# Designing an antibody against a DUF6894 domain

A methionine on one of the target's strands marks this site, offering both a hydrophobic side chain and a backbone available for hydrogen bonding amid many acidic residues. The target is a DUF6894 domain-containing protein from an unclassified Tardiphaga, and the binder is an antibody Fv. All structures and binding outcomes here are computed, with no experiment behind them.

Target sequence: MPLFYFHLVAARATVLDEDGIRLADREKALAYARDLMDELARSVKTTGSVIVVENDDDGEMFEVPPLGPSH

Starting binder: VH: EVQLVESGGGLVQPGGSLRLSCEASEITIGLSLMNWVRQAPGKGLEWVSIILSPTLINYADSVKGRFTISRDNSKNTMYLQMNSLRAEDTAVYYCARVNMRNSKTFWGQGTLVTVSS VL: QSVLTQPPSVSAAPGQKVTISCSGSSSNSASYRISWYQQLPGTAPKLLIYDNNKRLSGIPDRFSGSKSGTSATLGITGLQTGDEADYYCGTGDFNNLRLVFGGGTKLTVL

This is the structural model for those sequences.
């Protein structure tokens, strides 16, 4: 299973995911990122923050915004 | 075999404009943390701009307001629109893909921009 | 104010070894994942080391990287005349959504 990193990126700060999580595919990684964003919205100010998902296998990255569906 | 190929460099007068292109193969530009890095003659590497998405873009202070980074995912190509060029913008311009977690880096071969009367 | 500081030059004879330092400022540099690049005269930078100490596939093991705290080191053993080049350290400074580079070190093999 690929290793995915879930980086929190904001205007003045970035928290890199040091460990990552092994998930079956990109769709599972996207679902995980959306759940993580929902948790962060409940406990921390997240205005202007996004999660950047990075696949360790090939370095591909995609942004998961706080609102709206992914296309 | 990731390849990044820059083009669009040339000779331009101060105050002029150029658009640089970086075409990629074996990677998807739209899923990559892409950068422009320049090197003036006899000088070191200077970061210019970064793009991951339309909302994750940044510029060096020396080029803010004059340069615009963009990409066209259908052509797998990144661009640097350079306006109001100055002599100090003379450099070889490289595109670079950088992995966020580990800094693994892929470099292009560069395109020369010369700003001179 | 350079975020990453390198000595401007180093030199040694063929067959010897050298180290090149890359010192970060105190802010965030302990968390940096340092890459090392070789730039031969008239060519583009070439990745040697990433993630502080990982050699890119095809790079000889006489090139090595290490990092302790805010300081990183490139080691080159068995120096060859073809190693004469400029060497840069660099990393993502993602708190500021940018890349940063050291000023470069000119290696002379005499």
């Amino acid at each position: 299973m690929p290793l995915f990193y879930f980086h929190l990126v904001a205007a003045r700060a970035t928290v890199l995911d040091e460990d990552g999580i092994r998930l079956a595919d990109r769709e599972k990684a996207l679902a995980y990122a959306r759940d993580l964003m929902d948790e962060l919205a409940r406990s921390v100010k997240t205005t202007g923050s996004v999660i950047v998902v990075e696949n360790d296998d090939d370095g591909e990255m995609f942004e998961v915004p706080p609102l709206g569906p992914s296309h | 075999e990731v390849q990044l190929v820059e083009s669009g460099g040339g000779l331009v007068q101060p105050g002029g404009s150029l658009r640089l292109s970086c075409e990629a193969s074996e990677i998807t530009i739209g899923l990559s943390l892409m950068n422009w890095v320049r090197q003036a003659p006899g000088k070191g590497l200077e970061w210019v701009s970064i793009i991951l998405s339309p909302t994750l873009i940044n510029y060096a202070d020396s080029v803010k307001g004059r340069f615009t980074i963009s990409r066209d995912n259908s052509k797998n190509t990144m661009y640097l629109q350079m306006n109001s060029l100055r002599a100090e913008d003379t450099a070889v311009y490289y595109c670079a893909r950088v992995n966020m977690r580990n800094s693994k880096t892929f470099w292009g071969q560069g395109t020369l921009v010369t700003v001179s009367s | 104010q350079s975020v990453l500081t390198q000595p401007p030059s180093v030199s040694a004879a063929p067959g010897q070894k050298v180290t090149i330092s890359c010192s970060g400022s105190s802010s965030n540099s302990a968390s940096y994942r340092i890459s090392w690049y070789q730039q031969l005269p008239g060519t583009a930078p070439k990745l040697l080391i990433y993630d502080n100490n990982k050699r890119l596939s095809g790079i000889p093991d006489r090139f090595s990287g290490s990092k302790s705290g805010t300081s990183a080191t490139l080691g080159i053993t068995g120096l060859q005349t073809g190693d004469e080049a400029d060497y840069y350290c660099g990393t993502g400074d993602f708190n500021n959504l940018r890349l940063v580079f050291g000023g470069g070190t000119k290696l002379t093999v005499l």

Binder residues carry H: for the heavy chain or L: for the light chain, and target residues have no prefix. Numbering is sequential along each chain and follows no antibody scheme.

At the start, that methionine, Met61, pairs its backbone with H:Leu31 and rests against H:Leu33. CDR-H2 reaches Val52 and Glu63, while CDR-H3 meets Tyr5, His7, Leu16, Glu18 and Glu54. The light chain contacts Thr14, Leu16 and Glu18. Each variant is made from, and compared with, the best design so far, called the working design.

## Variant 1: What follows from H:leucine 31 to phenylalanine and H:leucine 52 to glycine?

Result: The pair is predicted to diminish binding greatly and is discarded. In the working design, H:Leu31 lies against Glu60 and H:Leu52 against Val52. The variant yields no reliable pose, so its contacts are unknown. Glycine may leave a hydrophobic gap and loosen CDR-H2, but the mutations are not tested separately.

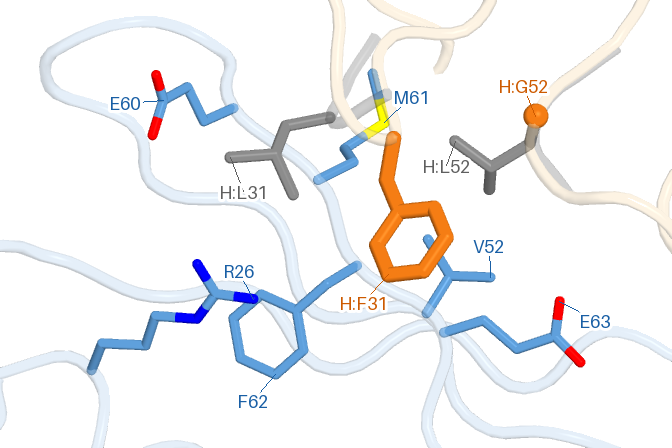
H:leucine 31 to phenylalanine and H:leucine 52 to glycine are overlaid on the earlier pose, with old side chains gray, new ones orange and target residues, including Val52, Glu60 and Met61, blue. In every panel, a dashed line is a polar contact in that particular model; the description keeps to bonds found in a majority of the models.

## Variant 2: How do H:leucine 31 to phenylalanine, H:asparagine 99 to histidine and L:serine 31 to glycine fare?

Result: Together they are predicted to boost binding, and all three enter the working design. H:Phe31 keeps the Glu60 contact and the backbone bond to Met61, and it also reaches Phe62. H:His99 settles against Gly59, which asparagine only grazed, while H:Arg97 stops packing there. Neither residue at L:31 has a steady target contact.

The added packing may explain the gain. Since phenylalanine is accommodated here, H:Gly52 is the likelier problem in variant 1.

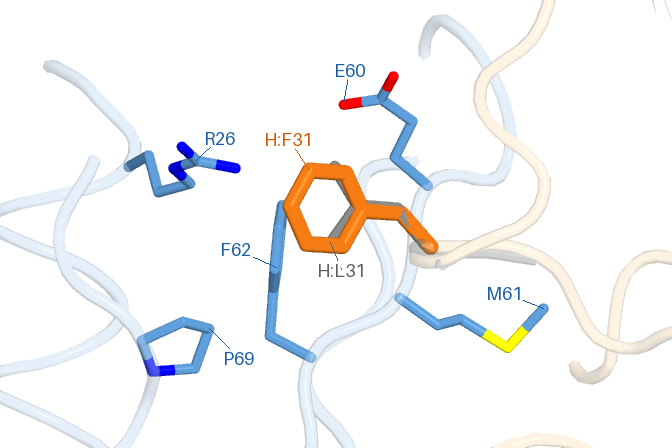
H:leucine 31 to phenylalanine is shown with Glu60, Met61 and Phe62.

## Variant 3: What does L:phenylalanine 94 to tryptophan do?

Result: Predicted binding is about the same, so L:Phe94 stays. Either ring in this CDR-L3 position lies against Thr14 and Leu16, and the backbone hydrogen bond to Thr14 persists. The larger ring seems to fit without adding anything useful.

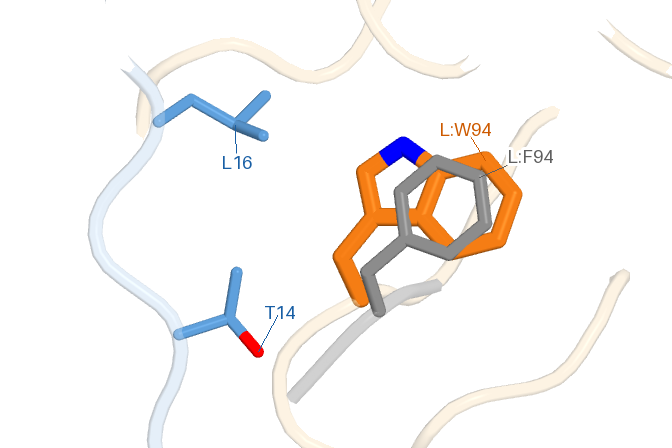
L:phenylalanine 94 to tryptophan appears beside Thr14 and Leu16.

## Variant 4: What comes of H:leucine 52 to tyrosine and H:serine 53 to aspartate?

Result: These mutations are predicted to diminish binding sharply, and neither is kept. Beforehand, H:Leu52 touches Val52 and Met61, and H:Ser53 hydrogen-bonds to Glu63. The variant cannot be placed on the target with confidence. Tyrosine may crowd the hydrophobic patch, and aspartate may repel the negatively charged Glu63.

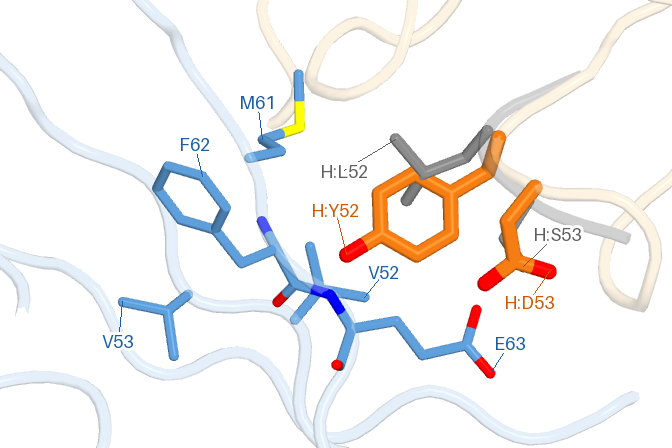
H:leucine 52 to tyrosine and H:serine 53 to aspartate are laid onto the earlier pose near Val52, Met61 and Glu63.

## Variant 5: What happens with H:leucine 33 to isoleucine and H:threonine 55 to lysine?

Result: The variant is set aside because it is predicted to diminish binding. H:Ile33 still meets Met61, and H:Lys55 lies against Leu67, where threonine only brushed Glu63. Nearby, H:Leu52 loses its contact with Val52. Either mutation could be shifting the local fit.

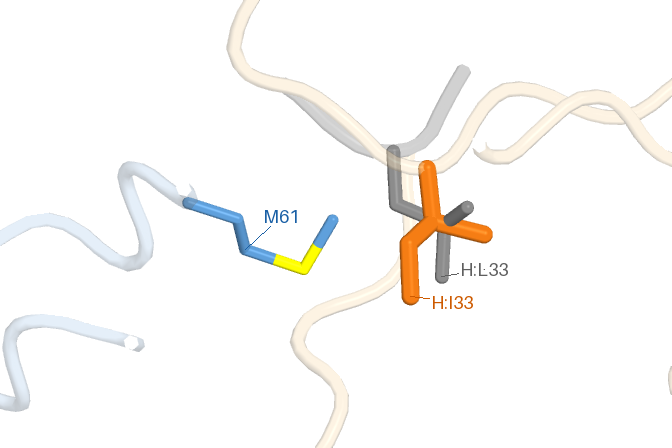
H:leucine 33 to isoleucine is drawn with Met61.

## Variant 6: What about H:phenylalanine 31 to isoleucine, H:leucine 56 to tyrosine and L:arginine 33 to serine?

Result: This combination is predicted to diminish binding and is dropped. H:Ile31 keeps the same partners as phenylalanine, and H:Tyr56 contacts Val9 in place of leucine's Glu63. L:Ser33 gives up the arginine's salt bridge to Glu18 and finds no steady replacement. Losing that charge pair is a plausible cause, though it is not isolated.

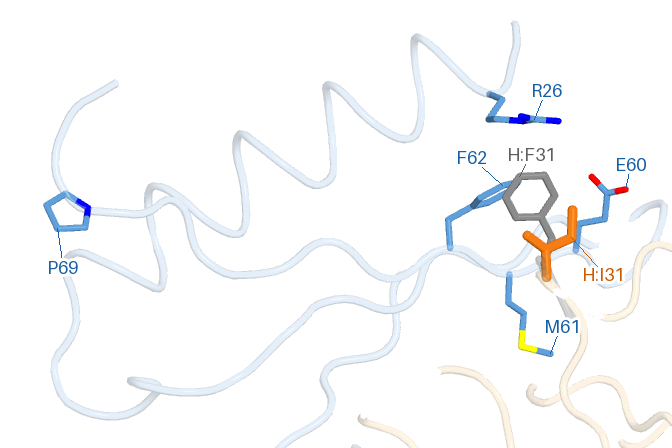
H:phenylalanine 31 to isoleucine appears with Glu60, Met61 and Phe62.

## Variant 7: How does H:serine 53 to histidine fare?

Result: Histidine is predicted to diminish binding, so serine remains. H:His53 retains the hydrogen bond to Glu63 and adds packing against it, so the contacts do not explain the loss. The position may simply suit a small side chain.

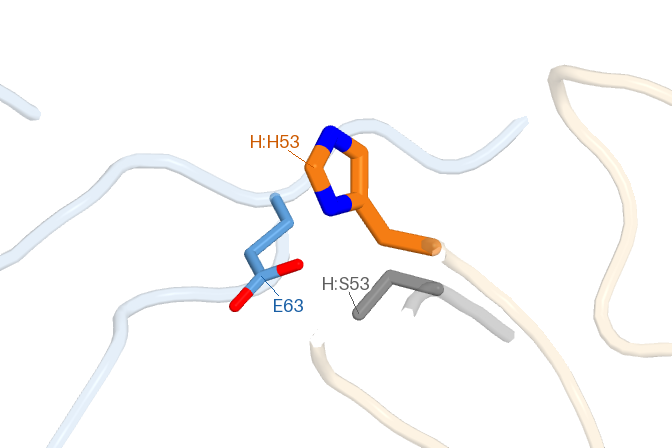
H:serine 53 to histidine is shown beside Glu63.

## Variant 8: What does H:asparagine 102 to arginine do?

Result: On its own, this mutation is predicted to boost binding, and it joins the working design. The asparagine in CDR-H3 has no stable partner on the target. Arginine hydrogen-bonds to Tyr5 and forms a salt bridge with Asp56, probably because it combines long reach with positive charge. H:His99 also gains packing against Asp58 and a hydrogen bond to its backbone.

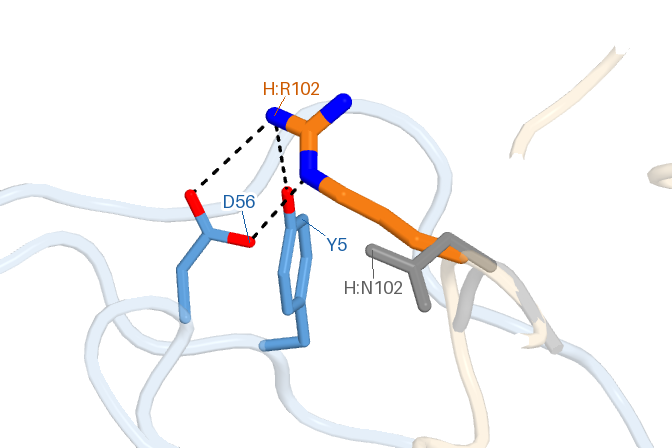
H:asparagine 102 to arginine is drawn with Tyr5 and Asp56.

## Variant 9: What follows from H:leucine 56 to arginine and H:arginine 97 to asparagine?

Result: The pair is predicted to boost binding, and both mutations carry forward. H:Leu56 now lies against Val9. Arginine keeps that contact, adding a hydrogen bond to the Gly48 backbone and a salt bridge with Glu63. Meanwhile, H:Asn97 lacks the bonds that H:Arg97 makes to the backbone of Asp58 and Gly59.

Elsewhere, H:Thr28 gains a hydrogen bond to Glu60, and H:Leu52 leaves Val52. The new CDR-H2 interactions plausibly outweigh the losses, although the two mutations' effects cannot be separated.

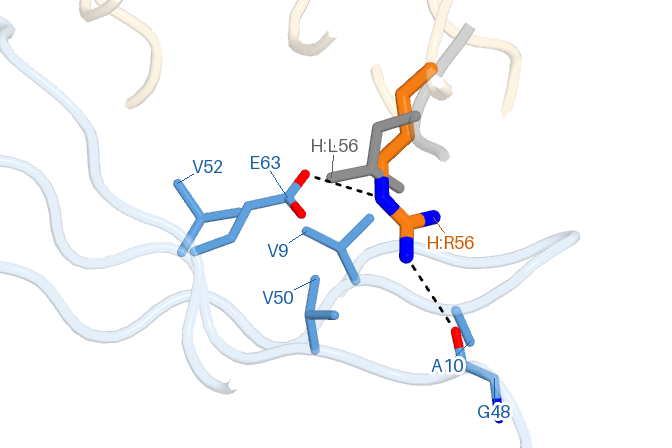
H:leucine 56 to arginine appears near Val9, Gly48 and Glu63.

## Variant 10: What comes of H:threonine 28 to valine and H:arginine 102 to phenylalanine?

Result: They are predicted to diminish binding greatly, and the working design stands. Lacking a hydroxyl, H:Val28 loses the hydrogen bond to Glu60 and only skims it. H:Phe102 rests against Tyr5 but forfeits the hydrogen bond there, along with the packing and salt bridge at Asp56. Nonpolar groups appear to be poor substitutes beside these acids.

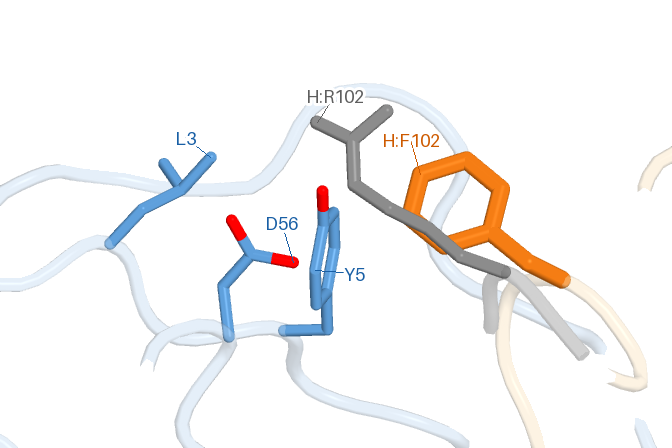
H:arginine 102 to phenylalanine is shown with Leu3, Tyr5 and Asp56.

## Variant 11: How do H:leucine 33 to glycine, H:methionine 100 to glutamate and H:arginine 102 to methionine fare?

Result: Predicted to diminish binding severely, this set is discarded. No dependable pose emerges. In the working design, H:Leu33 touches Met61, H:Met100 lies across His7, Leu16 and Met61, and H:Arg102 pairs with Asp56. The mutations probably strip packing from Met61 while making CDR-H3 more negative against an acidic surface.

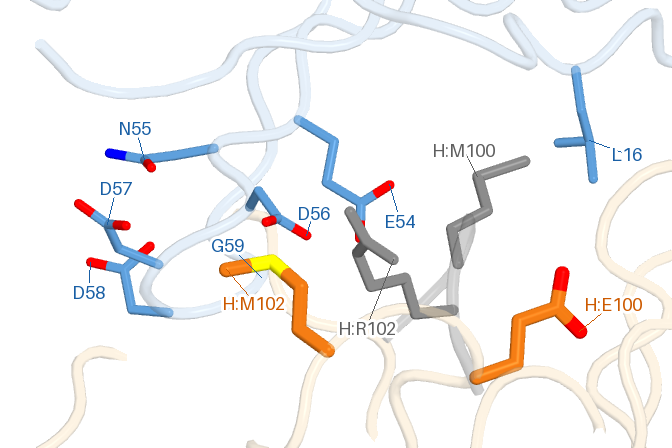
H:methionine 100 to glutamate and H:arginine 102 to methionine are overlaid on the earlier pose near Leu16, Glu54 and Asp56.

## Variant 12: What happens with H:arginine 56 to leucine, H:methionine 100 to histidine and L:asparagine 95 to valine?

Result: The three are predicted to diminish binding by a wide margin, and none is kept. H:Leu56 loses the bonds to Gly48 and Glu63. H:His100 contacts Glu54 and Met61 but no longer His7 or Leu16. L:Val95 trades a hydrogen bond to the Thr14 backbone for contact with Leu16.

Neighbours shift too: H:Phe31 reaches Arg26 and H:Thr55 bonds to Glu63, while H:Thr28 and H:His99 lose their hydrogen bonds. The new contacts apparently cannot offset such widespread losses.

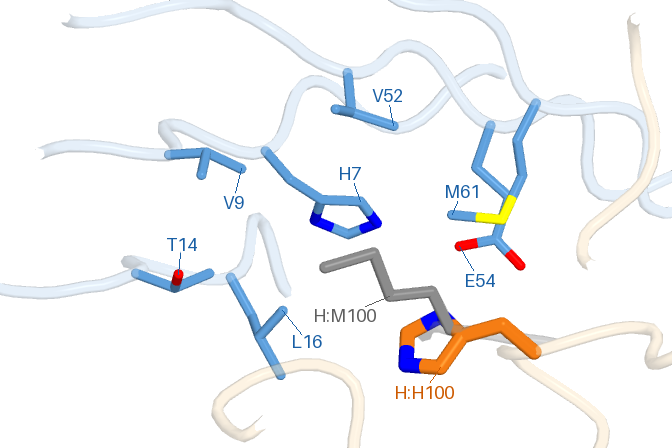
H:methionine 100 to histidine appears among His7, Leu16, Glu54 and Met61.

## Variant 13: What does H:arginine 101 to lysine do?

Result: The swap leaves predicted binding essentially level, and arginine is retained. Lysine preserves the packing against Tyr5, His7 and Glu18, and its backbone still bonds to Glu54. It hydrogen-bonds to the backbone of Asp17 instead of Glu18 and forms a salt bridge with Glu18. Either long, positive side chain seems to serve.

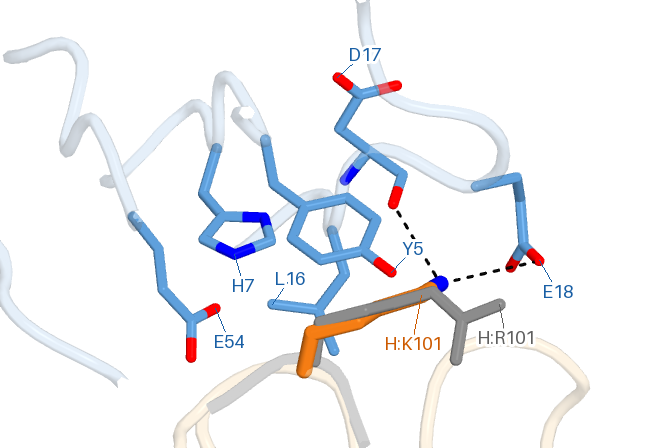
H:arginine 101 to lysine is drawn with Tyr5, His7, Asp17, Glu18 and Glu54.

## Variant 14: What about H:arginine 56 to leucine and H:histidine 99 to arginine?

Result: This pair is predicted to diminish binding and is not adopted. H:Arg99 reproduces histidine's contacts with Asp58 and Gly59. H:Leu56 holds on to Val9 but loses Gly48 and Glu63. Nearby, H:Leu52 regains Val52 and H:Pro54 leaves Leu67. Because the contacts at H:99 are preserved, removing H:Arg56 is the likelier cause.

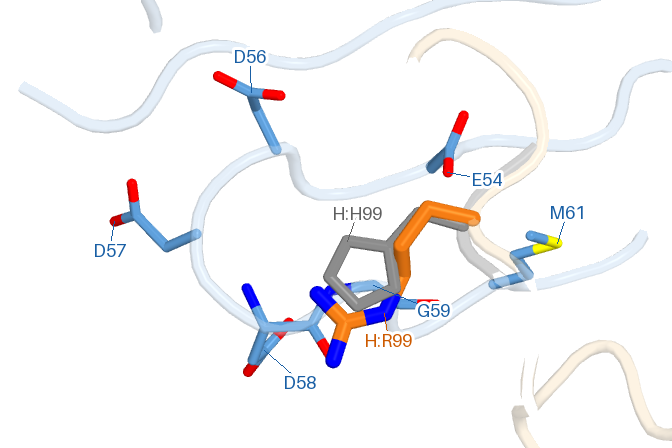
H:histidine 99 to arginine is shown near Asp58, Gly59 and Met61.

## Variant 15: How does H:proline 54 to valine fare?

Result: Little change in binding is predicted, so proline stays. Valine only grazes Leu67, which proline rests against, and the hydrogen bond from H:Thr28 to Glu60 disappears. Neither contact seems essential, which points toward H:102 as the larger factor in variant 10.

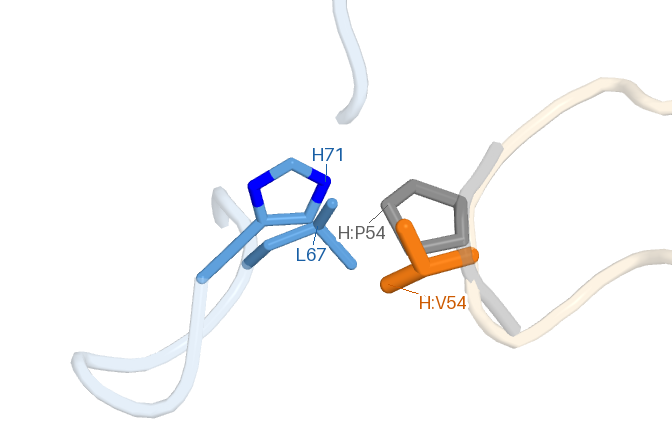
H:proline 54 to valine appears with Leu67 and His71.

## Variant 16: What follows from H:histidine 99 to glutamine, L:glycine 31 to isoleucine and L:asparagine 95 to valine?

Result: Together they are predicted to diminish binding, and all are dropped. H:Gln99 keeps Gly59 but loses the packing and hydrogen bond at Asp58. L:Val95 gives up the bond to the Thr14 backbone and merely brushes Arg12, Ala13 and Thr14. L:31 still has no steady contact. Elsewhere, H:Arg56 gains Val50 and H:Thr28 loses its bond to Glu60. The missing bonds to the target's backbone may account for the decline.

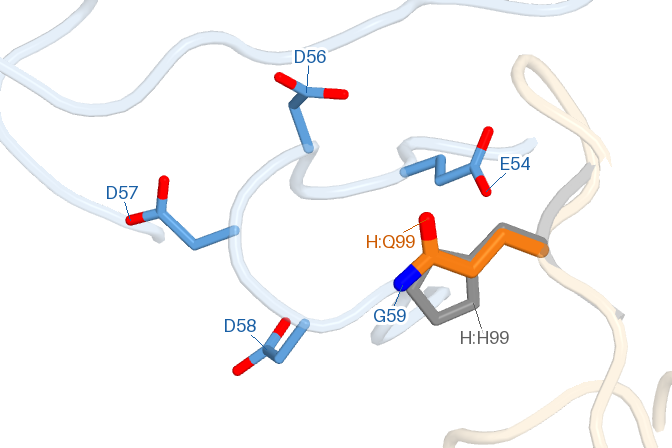
H:histidine 99 to glutamine is drawn near Glu54, Asp58 and Gly59.

## The final design

Variant 9 is the best overall. It is predicted to boost binding greatly over the start, and its interface is modelled with confidence. It differs from the starting binder at H:Phe31, H:Arg56, H:Asn97, H:His99, H:Arg102 and L:Gly31.

Final binder: VH: EVQLVESGGGLVQPGGSLRLSCEASEITIGFSLMNWVRQAPGKGLEWVSIILSPTRINYADSVKGRFTISRDNSKNTMYLQMNSLRAEDTAVYYCANVHMRRSKTFWGQGTLVTVSS VL: QSVLTQPPSVSAAPGQKVTISCSGSSSNSAGYRISWYQQLPGTAPKLLIYDNNKRLSGIPDRFSGSKSGTSATLGITGLQTGDEADYYCGTGDFNNLRLVFGGGTKLTVL

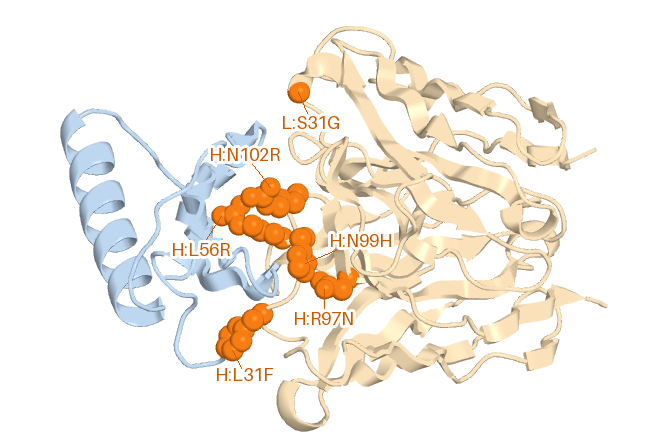
The final complex shows the target in pale blue and the binder in pale orange, with side chains that differ from the start as orange spheres.

## What this target wants from a binder

The predictions favor long, positive side chains facing the target's acids: H:Arg102 at Asp56, H:Arg56 at Glu63, and L:Arg33 and H:Arg101 at Glu18. Only the gain from H:Arg102 is isolated by a single mutation, and lysine does about as well at H:101. Placement appears to matter more than total charge, since variants 9 and 14 each relocate an arginine, with opposite outcomes.

They also favor hydrophobic packing around Met61, Phe62 and Leu16, supplied by H:Phe31, H:Leu33, H:Leu52, H:Met100 and an aromatic ring at L:94. A small hydrogen-bonding residue suits H:53, and the preferred design keeps polar side chains at H:99 and L:95 that bond to the target's backbone.

The predictions disfavor histidine at H:53. They also count against acidic residues at H:53 or H:100, glycine at H:33 or H:52, tyrosine at H:52, and neutral replacements for the salt-bridging arginines, although these warnings all rest on variants with several mutations.